Target, a helix-turn-helix domain-containing protein from Kiloniella: MQQKNTPHPVDCYVGKKLRMRRTILGISQAELADQVGISAQQVQKYEAATNRISVSKLWDFSKALNTTTEYFFRGYKD

Starting nanobody: EVQLQASGGGLVQAGGSLRLSCAASGSTLDIISWAWYRQSPGKERELVAKSKGIKITYADSVKGRFTISNDAAKNTVDLQMNSLKPEDTAVYYCNADPLRDRGLRATVRSVWGQGTQVTVSS

A model of the two together, with the target as the first chain:
Amino acid sequence: MQQKNTPHPVDCYVGKKLRMRRTILGISQAELADQVGISAQQVQKYEAATNRISVSKLWDFSKALNTTTEYFFRGYKD
Amino acid sequence: EVQLQASGGGLVQAGGSLRLSCAASGSTLDIISWAWYRQSPGKERELVAKSKGIKITYADSVKGRFTISNDAAKNTVDLQMNSLKPEDTAVYYCNADPLRDRGLRATVRSVWGQGTQVTVSS
């Protein structure tokens, strides 16, 4: 059950998938942030799901990380 | 299993251009890294260009002349080779690192294409 200050489980999963792919590619939070035009702090918050990722930003991440938006939901079980 | 098919090699005069292409096919098509290597007779295989995420690396001998690019949706990588020199003569190999994604776990295992000959005459 999602509470007011608790991130949605999908946002948590997407954040973990973002961090996983970034680290596999050997890219720092700062490097990814520079590529998509945001701060490193915003990337950290997206990965921790303390900020939700908009659809347009998820698209930008998919391009920066050489993948598709489907990657971020792959393996998610409700 | 992932398979790579390279094309675009051939004979060209010095100063000319060639474009190499490499396409991945198979059951796992999530390529996180692409590279081109080359091997001249009597020498070790050497990295020419690598694309991994946002990072692109070139050998010093090809900087400014060669450009690597890839299309994640098509699972292809190209190498545009301009201002070719006789010392660029080699067998060129494409290399890819497919990701096997199992949710929050993943593994990577390199695969190689067959070589394609590039010959640059003076």

The site is largely helical, with hydrophobic target residues (M20, I24, L25, I27) alongside charged ones (K17, R21, E31, R74). All structures and binding changes here are computed from modelled interfaces, not measured. Numbering is sequential along each chain, without an antibody scheme. Each variant mutates the best nanobody so far, called the parent sequence.

What do D101->S and L104->G do together in CDR3? D101 forms salt bridges with target K17 and R74, while L104 rests against Y13, K16 and K17.

Prediction: The variant ranks worse. Neither new residue keeps a steady target contact, and new contacts elsewhere apparently cannot compensate. Either mutation could be responsible.

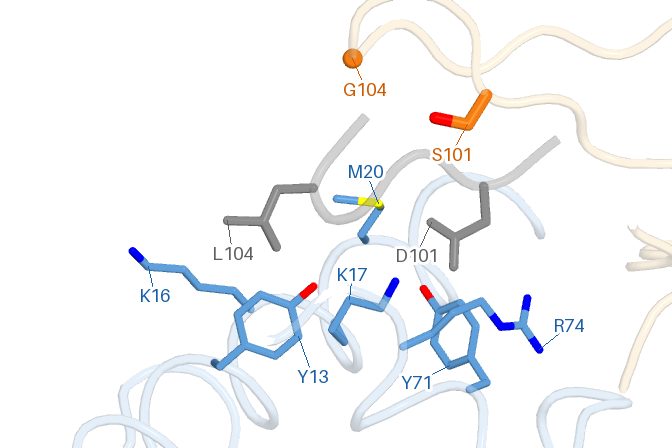
D101->S and L104->G near target Y13, K16, K17 and R74, with old side chains gray, new ones orange and target residues blue. Here and below, any dashes link polar atoms that lie close in one sampled model; a bond that most other predictions lack is treated as absent in the text.

What about G53->K in CDR2 with L99->I in CDR3? G53 grazes target L25 and I27, and L99 contacts I24.

Prediction: Predicted affinity is lower. K53 hydrogen-bonds to the target K63 backbone and meets A64 and N66, while I99 retains I24. Binder D101 loses its salt bridge to R74, which may outweigh those gains.

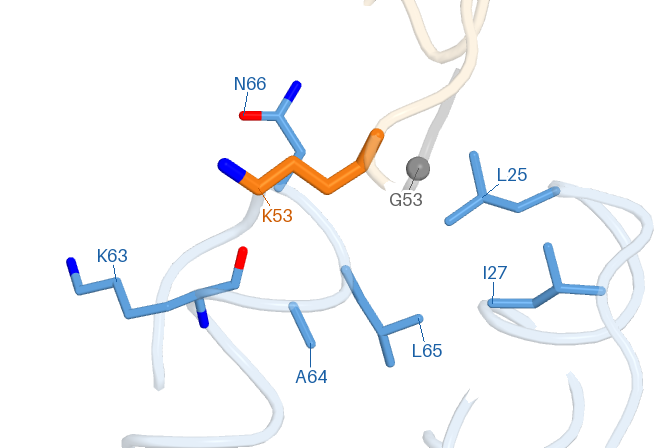
G53->K near target K63, A64 and N66.

How does G53->A fare, replacing that same glycine beside target L25 and I27?

Prediction: This mutation is predicted to improve binding and enters the parent sequence. A53 nestles against target L25 and L65, and binder K55 gains contact with I27. The methyl group probably fills a small hydrophobic gap.

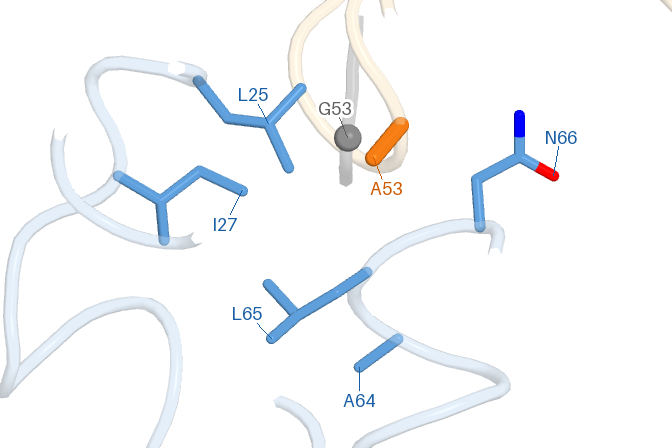
G53->A near target L25, I27 and L65.

What follows from I54->A in CDR2, where isoleucine lies against target I27, E31 and Q35?

Prediction: The variant is expected to be a weaker binder. A54 has no stable contact, and its neighbors A53 and K55 lose their packing against target L65 and I27, respectively. Alanine seems too short to reach this surface.

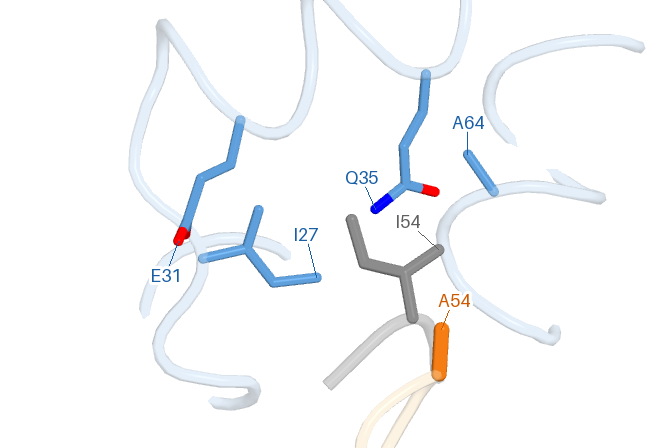
I54->A near target I27, E31 and Q35.

Does D30->E matter in CDR1? In the parent sequence, D30 forms salt bridges with target R21 and R74.

Prediction: It is predicted to be deleterious. E30 keeps both bridges, although binder I54 loses contact with target E31. The extra length may shift the nanobody, but the local contacts do not explain the result.

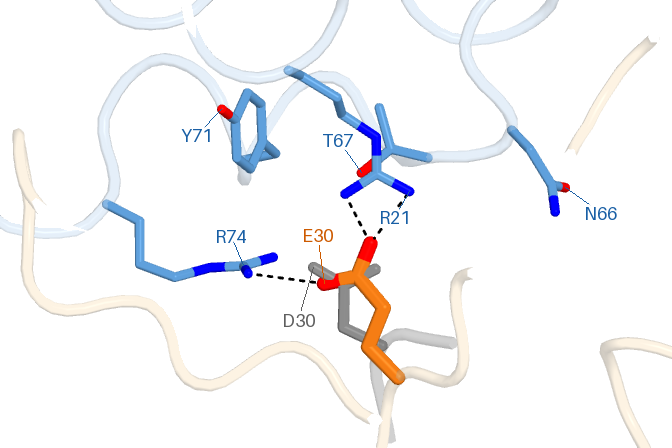
D30->E near target R21 and R74.

And D30->W, which puts an aromatic ring in place of the charge paired with target R21 and R74?

Prediction: Predicted affinity is far lower, and the nanobody cannot be placed reliably on the target. Lost charge pairing and added bulk are both plausible causes.

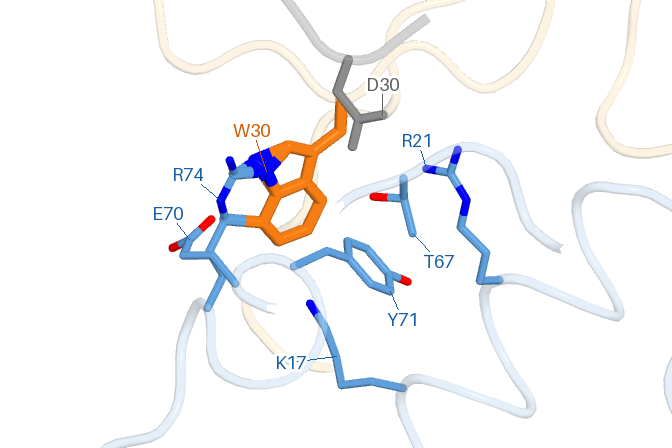
D30->W near target R21, Y71 and R74.

What happens with A106->Y in CDR3, where alanine touches target M20?

Prediction: The variant ranks better and becomes the parent sequence. Y106 spans target M20 and I24, while binder D101 shifts its packing from R74 to M20. The ring likely covers more of the helix's hydrophobic face.

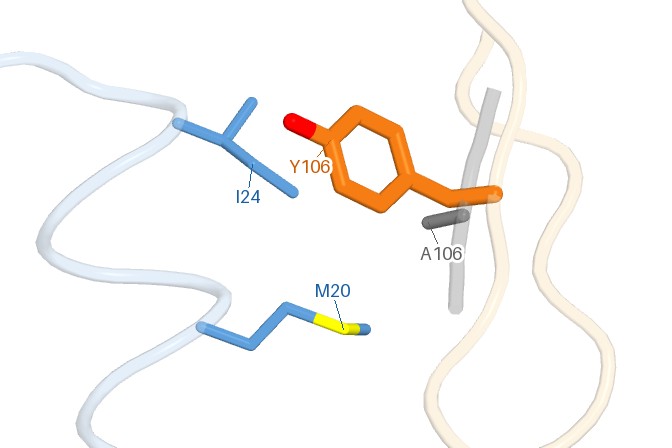
A106->Y near target M20 and I24.

What if Y106->R replaces that ring lying across target M20 and I24?

Prediction: The mutation is predicted to impair binding. R106 finds no lasting partner, and binder D101 loses its salt bridge to K17 and its contact with M20. A positive charge probably suits this hydrophobic patch poorly, given the basic target residues nearby.

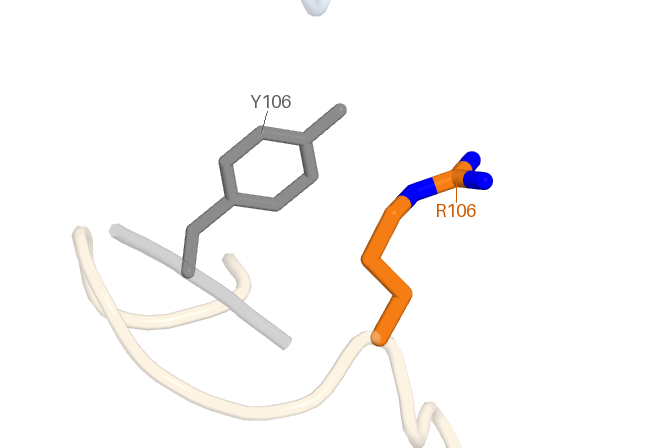
Y106->R, with the parent binder overlaid on the new pose and no target residue close enough to draw.

How does T28->Q compare, at a CDR1 position with no steady target contact?

Prediction: It is predicted to be neutral, and the parent sequence keeps T28. Q28 does not engage the target either, which likely explains the tolerance.

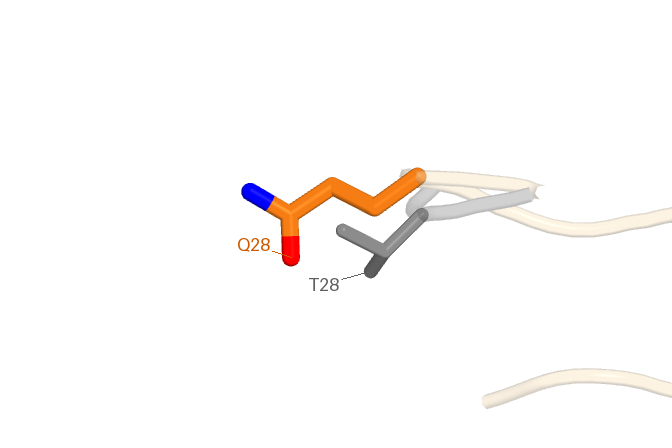
T28->Q, with no target residue close enough to draw.

What does L99->Y do where leucine leans on target I24?

Prediction: A weaker binder is expected. Y99 reaches target I24 and Y71, and binder K52 and K55 gain hydrogen bonds to the target backbone. However, binder N70 and A72 let go of N66, and D101 leaves M20. Accommodating the ring may cost more than it returns.

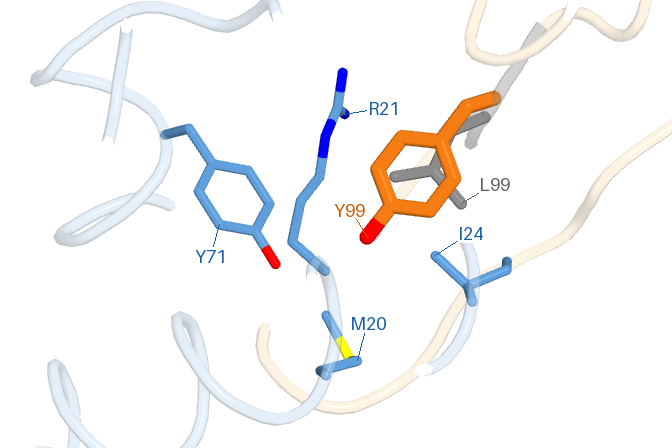
L99->Y near target I24 and Y71.

How do L104->I and Y106->K fare together? L104 contacts target Y13, K16 and K17, and Y106 covers M20 and I24.

Prediction: The pair ranks worse. I104 makes no steady contact, K106 only brushes I24, and binder D101 loses its bridge to R74. CDR3 appears to loosen, though the two mutations' effects cannot be separated.

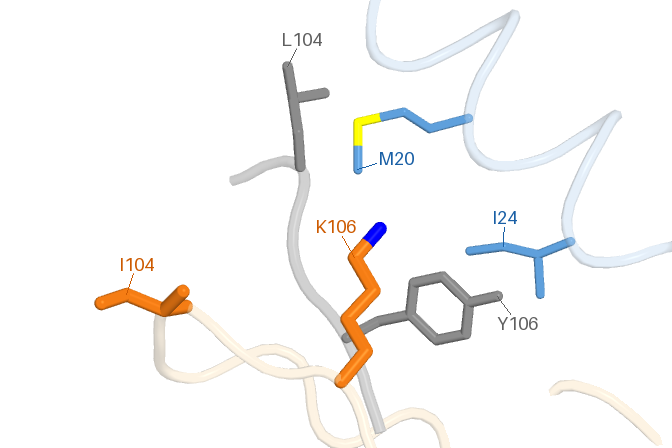
L104->I and Y106->K with target M20 and I24, the parent binder overlaid on the new pose.

What comes of I31->K with L104->V? I31 in CDR1 skims target R21 and N66, while L104 sits against Y13, K16 and K17.

Prediction: The combination is predicted to be strongly deleterious, and no reliable binding arrangement emerges. Repulsion between K31 and target R21, or valine's shorter reach, could contribute, but both are conjecture.

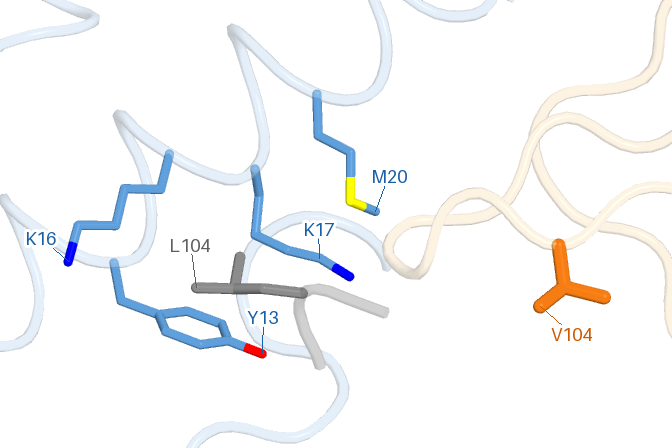
L104->V near target Y13, K16 and K17, the variant overlaid on the parent's pose.

What about I32->V with I54->F? I32 in CDR1 lightly touches target R21, I24 and L25, and I54 now contacts I27, E31, Q35 and A64.

Prediction: Predicted affinity is higher, and both mutations join the parent sequence. V32 settles against I24, and F54 adds target L32 to isoleucine's partners. Binder K55 gains a hydrogen bond to the G26 backbone, though contacts with target N66 are lost. Fuller packing is a likely reason, but neither mutation can take sole credit.

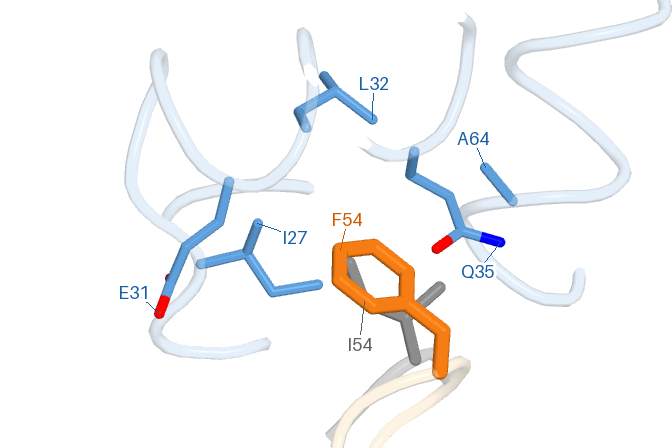
I54->F near target I27, E31, L32, Q35 and A64.

What results when T28->Q accompanies D101->Y? T28 has no steady partner, while D101 bridges to target K17 and R74 and touches M20.

Prediction: This variant is expected to bind more weakly. Q28 grazes R74, and Y101 lies against Y71 and R74, hydrogen-bonding to the latter. These contacts probably fail to replace the salt bridges.

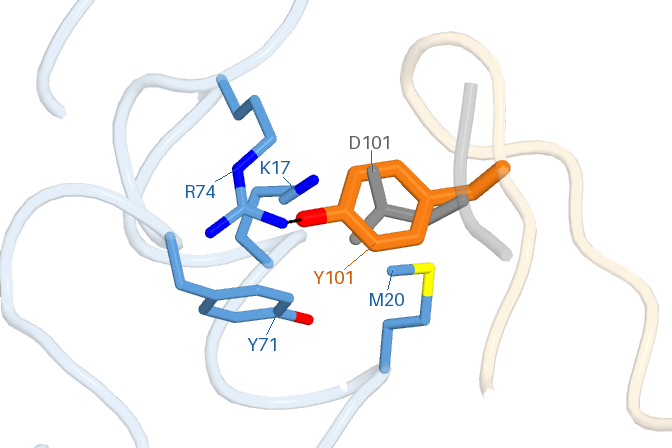
D101->Y near target K17, M20, Y71 and R74.

How about F54->V with D101->F? F54 covers target I27, E31, L32, Q35 and A64, and D101 pairs with K17 and R74 beside M20.

Prediction: The variant ranks far worse. V54 retains only Q35, while F101 contacts K17, M20 and Y71 but cannot form salt bridges. Reduced CDR2 packing and lost CDR3 charge may both contribute.

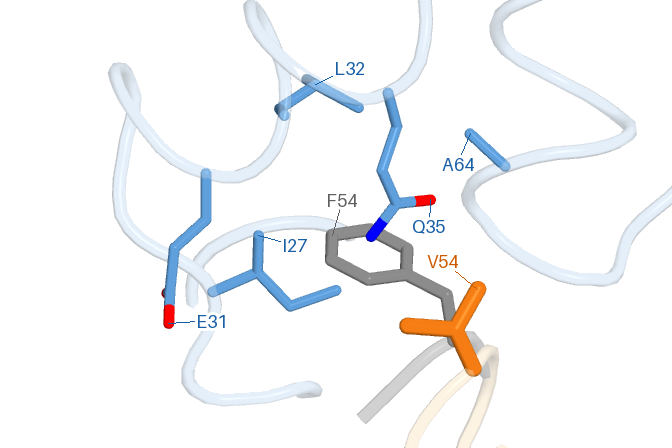
F54->V near target I27, E31, L32, Q35 and A64.

What does D101->Y do alone, replacing the aspartate that meets target K17, M20 and R74?

Prediction: It is predicted to impair binding severely. Y101 again contacts Y71 and hydrogen-bonds to R74, and binder F54 loses L32. This isolates position 101 and suggests that its negative charge matters. The contacts do not clearly explain why the penalty is milder alongside T28->Q.

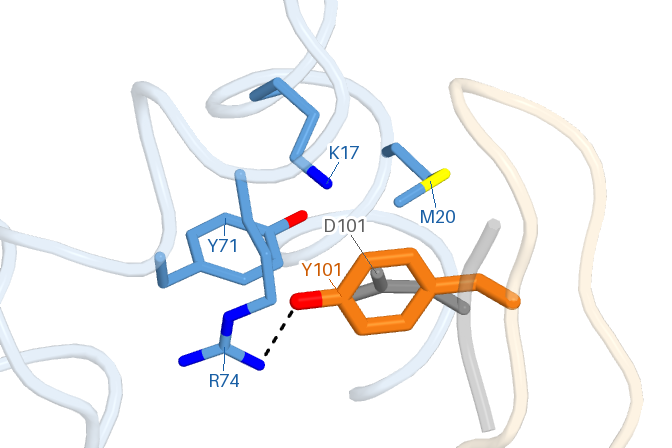
D101->Y alone, near target K17, M20, Y71 and R74.

The best design carries I32->V, G53->A, I54->F and A106->Y. It ranks far better than the start, with moderate confidence in its predicted interface.

Final nanobody: EVQLQASGGGLVQAGGSLRLSCAASGSTLDIVSWAWYRQSPGKERELVAKSKAFKITYADSVKGRFTISNDAAKNTVDLQMNSLKPEDTAVYYCNADPLRDRGLRYTVRSVWGQGTQVTVSS

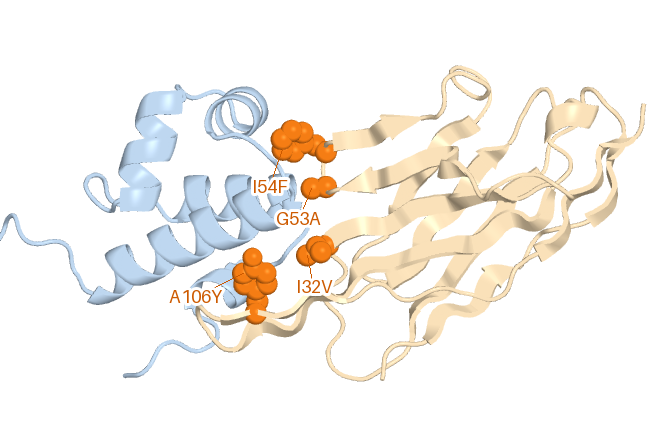
The final complex, with the target pale blue, the binder pale orange and side chains that differ from the start as orange spheres.

What does this target want from a binder?

The predictions favor hydrophobic packing supported by well-placed charges. Binder D30 pairs with target R21 and R74, D101 with K17 and R74, and K55, never mutated here, with E31. In CDR2, they favor a small alanine at 53 against target L25 and L65, and a large hydrophobic residue at 54, where phenylalanine does best in company with V32. In CDR3, they favor tyrosine at 106 over target M20 and I24, with leucines retained at 99 and 104, although 104 is only ever changed alongside another position.

The predictions argue against lengthening D30, putting aromatic rings at 30, 99 or 101, shrinking 54, or placing a positive charge at 106.